# Fitting a helical minibinder to a TetR family regulator

The target is a TetR family transcriptional regulator from Burkholderiaceae, possibly a single domain of the protein. Its binding site is mostly helical and mixes nonpolar with charged side chains.

Target sequence: MARWEADARRRLTEAALELFTRQGFAATTTAEIAAAAGLTQRTFFRYFKDKQEVLFGSATVFRERLEQCVVEAPTALSPISAARVALIALSREIEPGRDRLSSRERIIASSPELQEREAAKVRDLSSALSGALTRRGTACSDAELIAQTMLCLFGVAYRQWLKAASKQTLEALFAVNVDDLRQMLNEDVI

Starting binder sequence: DDDDDDDDEEEDEEEEELMRQMKEEVRSKAQYARANGMSSRAAKRLVLLVIAKYLRRIQRIFYRRS

This is the structural model for those sequences.
């Protein structure tokens, strides 16, 4: 991979997030983003289909990584534990990007169109997690329920992690939520 | 005044209340499952349905900012 290509994508992403924050998503053009990065609009379209892809272009890689982590989790783990291990691995991978993800979250919150696409991304993740659990042998209806529950817990931890100047990592916040779930399932139900 | 701080406080209070309600209903359903002799699998599924219901409500708070 040529270093100038990784640099160009990074500069375009940084310029786009700055402009989206300063003047709004709808008001920002791809030409403005390219100019702010010191690049051309043609170069922008080499990396991104449109300006939304700056916010969503990594979704496929993230989904595939989630699937991989679940399938590779130790065979003996329960479905909840396999999902936990996978989401902890992803928590560690996205931790360095907290500032960028915080900006992304504020930009998405400002636009109903972006909010709808973020919701679709979450549904796709839930389907991917459910499919991976089914491939591990979990009955489809149980896999769907577990995937929805675990991704909702992850989403709560994610929002907590992005709000305020918390010193806790995403992994730590998610671990607390999963421990609460485990206690609710083990203490009083069985 | 900075409206962002007020909105965050209202979201935090709403989230905390929903978490409290979730835990209360989980305890209630667990007691119901024991009183009715439900299998472990059925009881866990009942509790997970309650948790998913409340967690979806909490996630909707995220998407109401605009």

The binder has 66 residues and two helices. Edits are always to the binder, and every residue numbered above 100 belongs to the target. All structures and outcomes here are computed predictions, untested by experiment.

## 1. R45→H

R45, on the binder's second helix, forms a salt bridge with target D142 and rests against L145. The binder with R45→H is predicted to underperform the starting design by a wide margin.

No reliable bound arrangement emerges. Histidine is shorter and mostly neutral, so it probably cannot replace arginine's charge pairing.

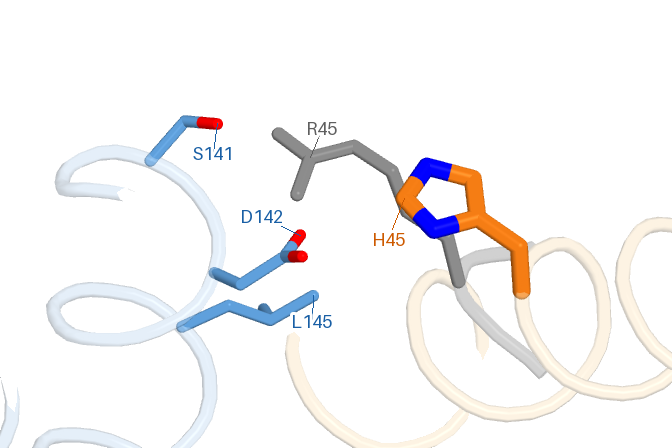
R45→H beside target S141, D142 and L145, with the old side chain gray, the new one orange and target residues blue. Only one of the repeated predictions is pictured each time, with dashes for its possible hydrogen bonds; the text goes by what most predictions agree on, which may be fewer bonds.

## 2. A52→I

A52 only grazes target L145 and T149. When A52→I is introduced into the running best, predicted binding improves greatly, and the edit is kept.

I52 nestles against L145, Q148 and T149. The larger nonpolar side chain probably fills space that alanine leaves empty.

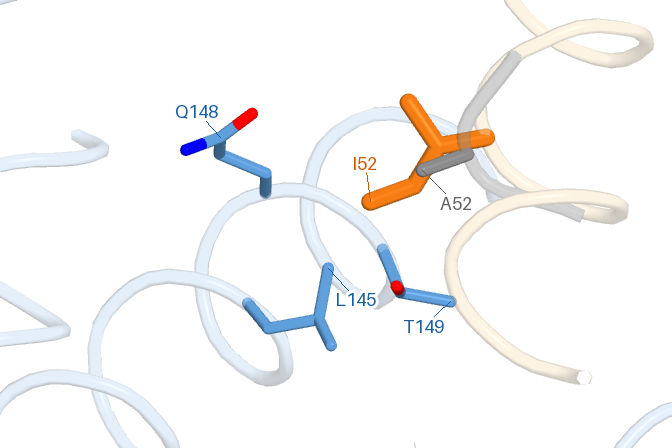
A52→I with target L145, Q148 and T149.

## 3. L55→F, R56→A, Q59→F, F62→Y

L55 contacts target C152 and L153, R56 hydrogen-bonds to Q148, Q59 bonds to the C152 backbone, and F62 lies against R159. This mutant is predicted to be affinity-lowering and is dropped.

F55 adds V156, F59 touches C152, G155 and V156, and Y62 stays on R159. The hydrogen bonds from 56 and 59 disappear, and the extra aromatic bulk may not repay that loss.

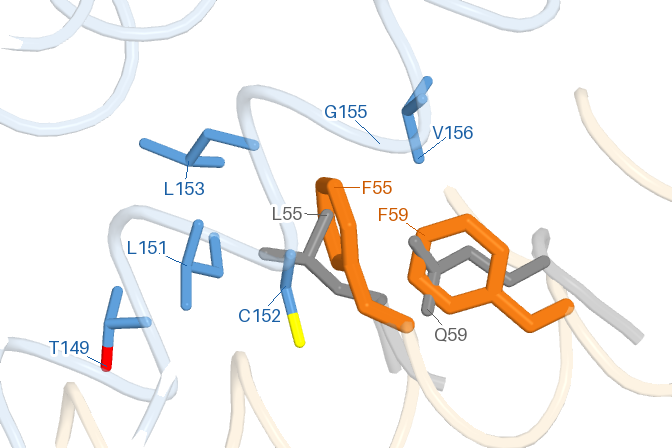
Q59→F and L55→F with target C152, L153, G155 and V156.

## 4. E24→A, F62→Y, S66→M

E24 has no lasting target contact, F62 leans on target R159, and the terminal S66 touches A109. Predicted affinity for this mutant goes up, making it the running best.

Y62 keeps R159 and gains a hydrogen bond to E105, while M66 stays on A109 and A24 remains free of the target. The added hydroxyl and longer terminal side chain may both help, but their shares cannot be separated.

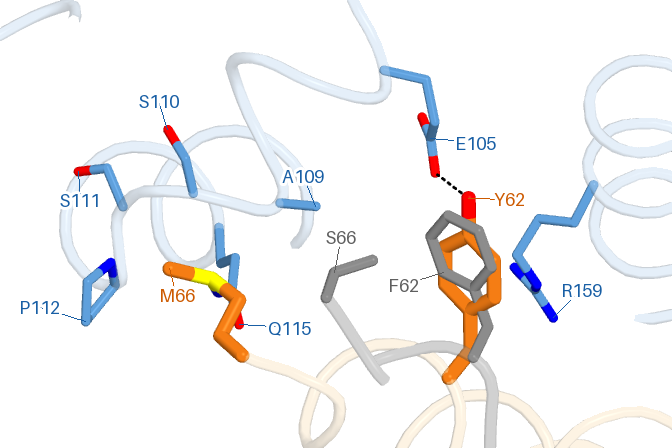
F62→Y and S66→M with target E105, A109 and R159.

## 5. K44→L, Y62→F, M66→A

K44 lies against target L185, Y62 engages E105 and R159, and M66 covers A109. The binder with these edits underperforms the running best in the prediction.

L44 retains L185, but F62 trades E105 for K163, and A66 lets go of A109. Binder M22 and I51 also lose M184. Trimming the C-terminal side chains plausibly loosens the fit.

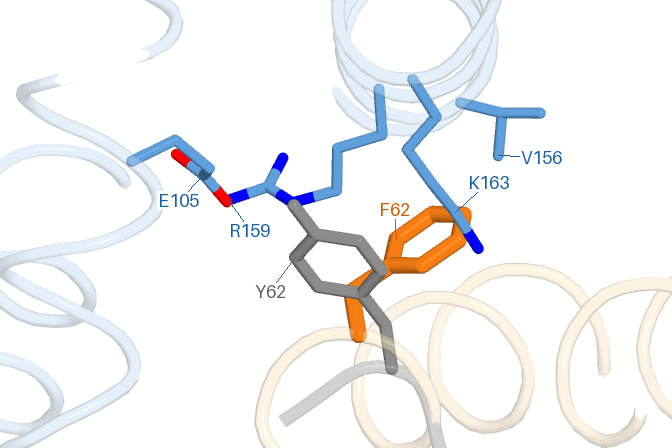
Y62→F with target E105, V156, R159 and K163.

## 6. M22→Q, L55→R, R56→Y, Y63→V

M22 meets target M184, L55 sits on C152 and L153, R56 bonds to Q148, and Y63 brushes E105 and Q115. When these edits enter the running best, modelled binding declines sharply.

The mutant cannot be placed on the target with confidence. Putting arginine's charge against the nonpolar patch at 55 is one likely cause.

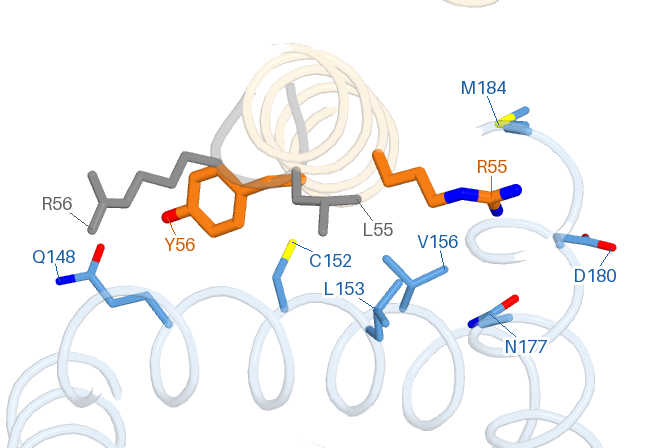
L55→R and R56→Y with target Q148, C152 and L153.

## 7. Y32→E, R34→K, N36→R, R45→Q

Y32 and N36 make no consistent contact. R34 bonds to the backbone of target D188, while R45 engages S141, D142 and L145. The mutant is computed to be strongly affinity-lowering.

E32, K34 and R36 find no stable partner. Q45 keeps L145, but loses S141 and offers D142 a hydrogen bond in place of a salt bridge. Together with mutant 1, this suggests that charge and reach matter at 45.

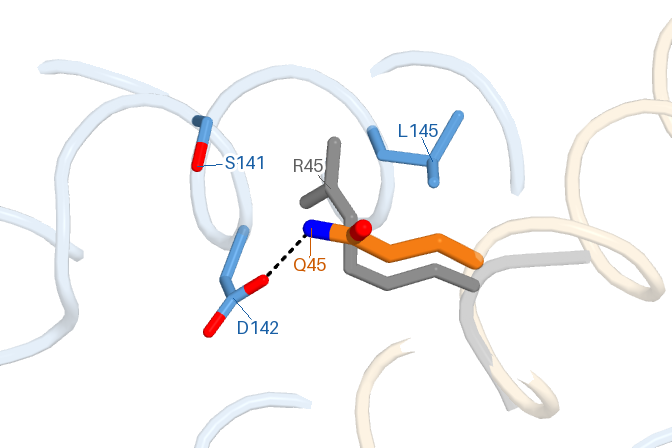
R45→Q with target S141, D142 and L145.

## 8. E11→D, L55→I, M66→L

E11 forms a salt bridge with target K163, L55 contacts C152 and L153, and M66 touches A109. Predicted affinity for this mutant goes down steeply.

The shorter D11 loses its bridge, and binder R65 now sits near the like-charged K163. I55 and L66 keep their partners, with I55 adding V156. Poorer charge pairing may be responsible, although altered side-chain shape could also contribute.

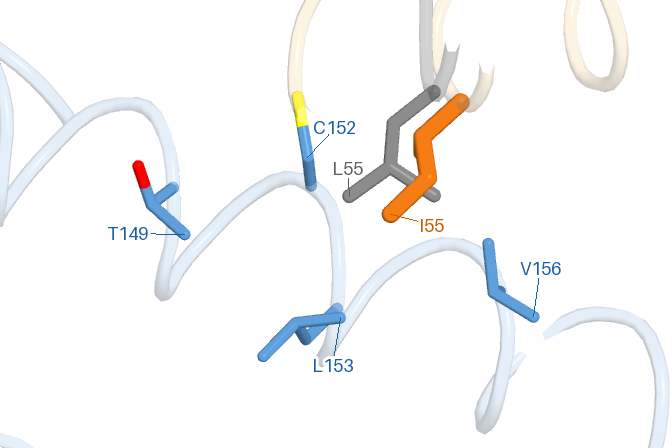
L55→I with target T149, C152, L153 and V156.

## 9. L49→Y, I52→Q, L55→M, R56→E

L49 touches target L145, I52 spans L145, Q148 and T149, L55 covers C152 and L153, and R56 bonds to Q148. The binder with these edits is expected to fall far short of the running best.

Y49 keeps L145. Q52 hydrogen-bonds to Q148 but gives up L145 and T149, M55 loses L153, and E56 disengages. A new polar bond seems a poor exchange for central nonpolar packing.

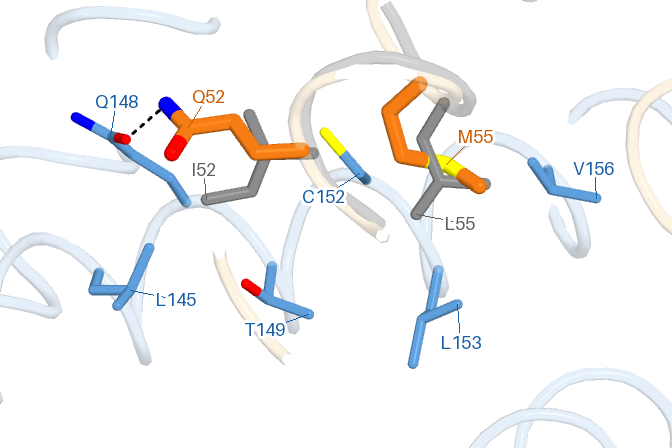
L55→M and I52→Q with target L145, Q148, T149, C152 and L153.

## 10. D12→R, L48→K, I51→Q

D12 pairs with target K163, L48 lies against T149 and L185, and I51 meets M184. When these edits are introduced, predicted binding declines drastically.

No dependable complex emerges. Lysine and glutamine are probably costly to bury against this largely nonpolar surface, and R12 could repel K163.

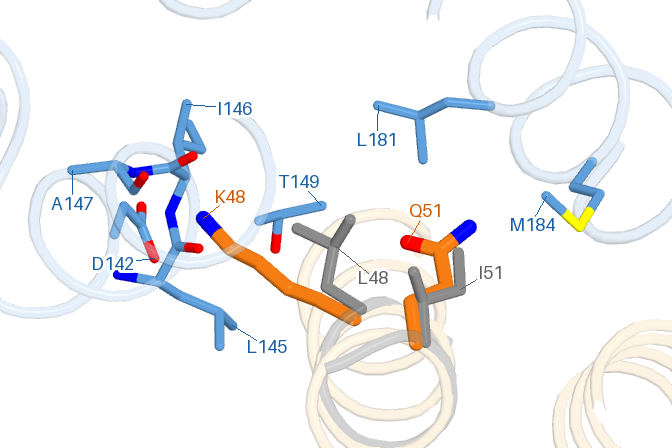
L48→K and I51→Q laid onto the earlier design's pose, with target L145, T149, L181 and M184.

## 11. M22→A, R41→A, I52→L, L55→I

M22 contacts target M184, and R41 forms a salt bridge with D142. I52 sits among L145, Q148 and T149, and L55 on C152 and L153. This mutant is predicted to be severely affinity-lowering.

Neither alanine holds its contact. L52 shifts to Q148 and C152, I55 keeps its partners, and binder L48 loses T149. The missing bridge and rearranged packing may both contribute.

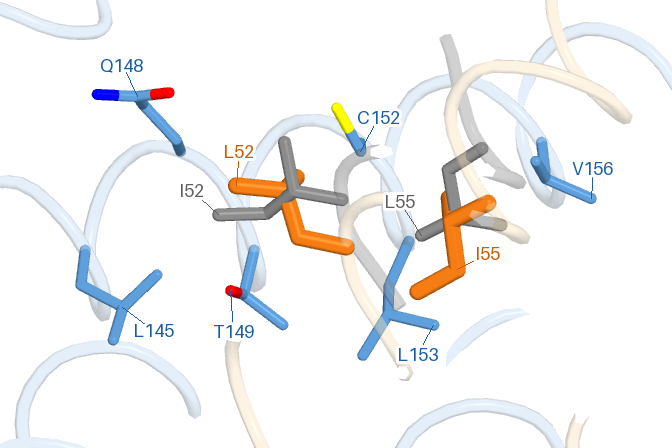
L55→I and I52→L with target L145, Q148, T149, C152 and L153.

## 12. A43→Q, L49→A, Y63→F, M66→E

A43 touches target V189, L49 meets L145, Y63 skims E105 and Q115, and M66 rests on A109. Computed affinity for this mutant drops a long way.

F63 settles against Q115 and R159, but Q43, A49 and E66 all disengage. Losses spread along the binder apparently outweigh that local gain.

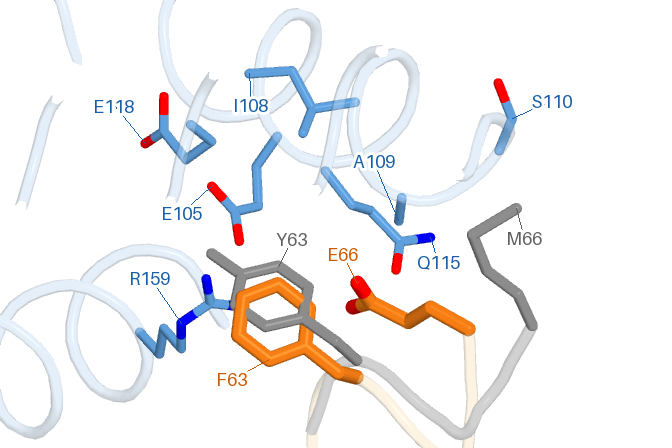
Y63→F and M66→E with target E105, A109, Q115 and R159.

## 13. M19→E, K23→R, L49→R, Y63→M

M19 has no regular partner, K23 grazes target D180 and M184, L49 contacts L145, and Y63 brushes E105 and Q115. The binder with these edits is predicted to outbind the running best and replaces it.

R23 lies against M184, and M63 against A109 and R159. E19 stays unengaged, and R49 hardly reaches L145. Binder L55 and I58 also gain V156. The added packing probably outweighs the weaker contact at 49, though no single edit can take the credit.

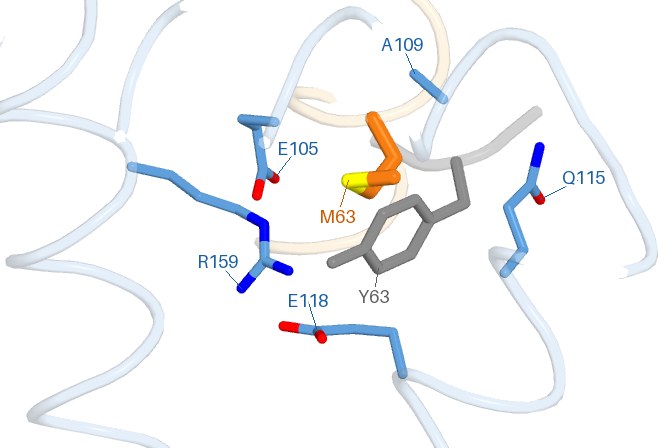
Y63→M with target E105, A109, Q115 and R159.

## 14. R56→Q, Y62→F, M66→A

R56 bonds to target Q148. Y62 now contacts R159, Q160 and K163, and M66 covers E105, R106 and A109. When these edits enter the running best, modelled binding declines.

Q56 loses the hydrogen bond, F62 retains only R159, and A66 scarcely reaches A109, which binder M63 also loses. As in mutant 5, a looser C-terminal end is a plausible cause, but both mutants change 62 and 66 together.

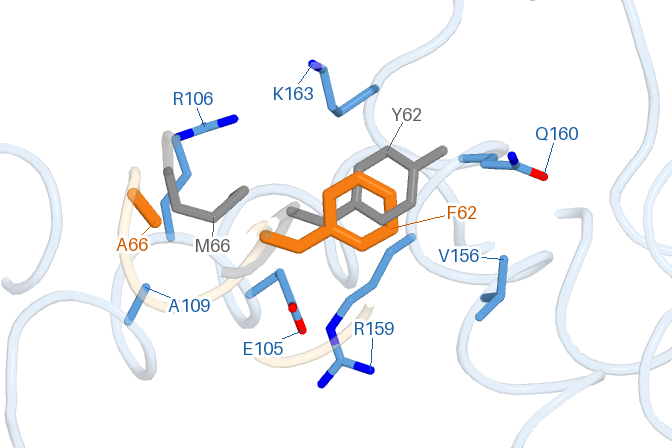
Y62→F and M66→A with target E105, R106, A109, R159, Q160 and K163.

## 15. A30→K

A30, on the first helix, sits against target D188 and V189. Predicted affinity for the A30→K mutant stays about the same, and the edit is not kept.

K30 hydrogen-bonds to the backbones of M184 and E187, while binder V26 and R34 lose D188 and V47 loses V189. Gains and losses appear to cancel.

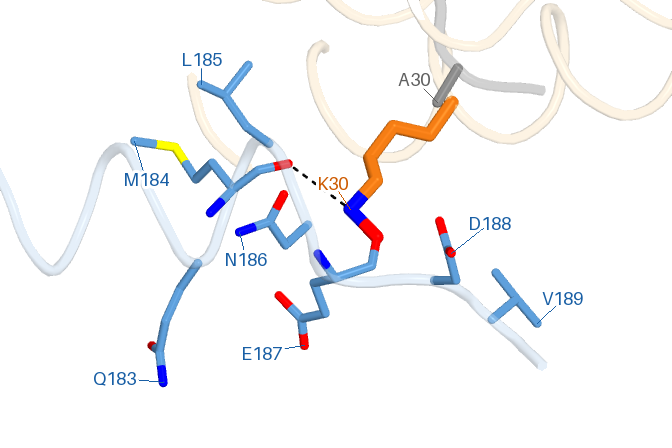
A30→K with target M184, E187, D188 and V189.

## What this target wants from a binder

The overall best is mutant 13, predicted to bind far better than the start. It carries M19→E, K23→R, E24→A, L49→R, A52→I, F62→Y, Y63→M and S66→M.

Final binder sequence: DDDDDDDDEEEDEEEEELERQMRAEVRSKAQYARANGMSSRAAKRLVLRVIIKYLRRIQRIYMRRM

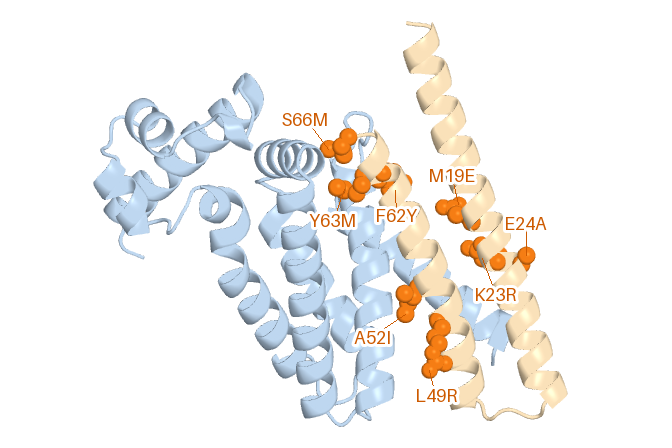
The whole final complex, with the target pale blue, the binder pale orange and side chains that differ from the start as orange spheres.

The predictions favor a nonpolar face on the second helix, where L48, I51, I52 and L55 cover target L145, T149, C152, L153, V156, M184 and L185. Isoleucine at 52 is the only improvement demonstrated in isolation. Every mutant replacing L55 fares worse, though always alongside other edits.

Around that face, they favor arginines at 41 and 45 for target D142, with the firmer evidence at 45. The best design also pairs binder R56 with Q148, E11 with K163, and R34 with the D188 backbone, while M22 and R23 cover M184. At the C-terminal end, the favored combination is tyrosine at 62 and methionines at 63 and 66, against the surface around target A109 and R159.

The predictions argue against putting polar or charged residues into the central face, removing the charge at 45, or trimming 62 and 66 together. Positions 19, 24, 30 and 49 appear to tolerate at least some change.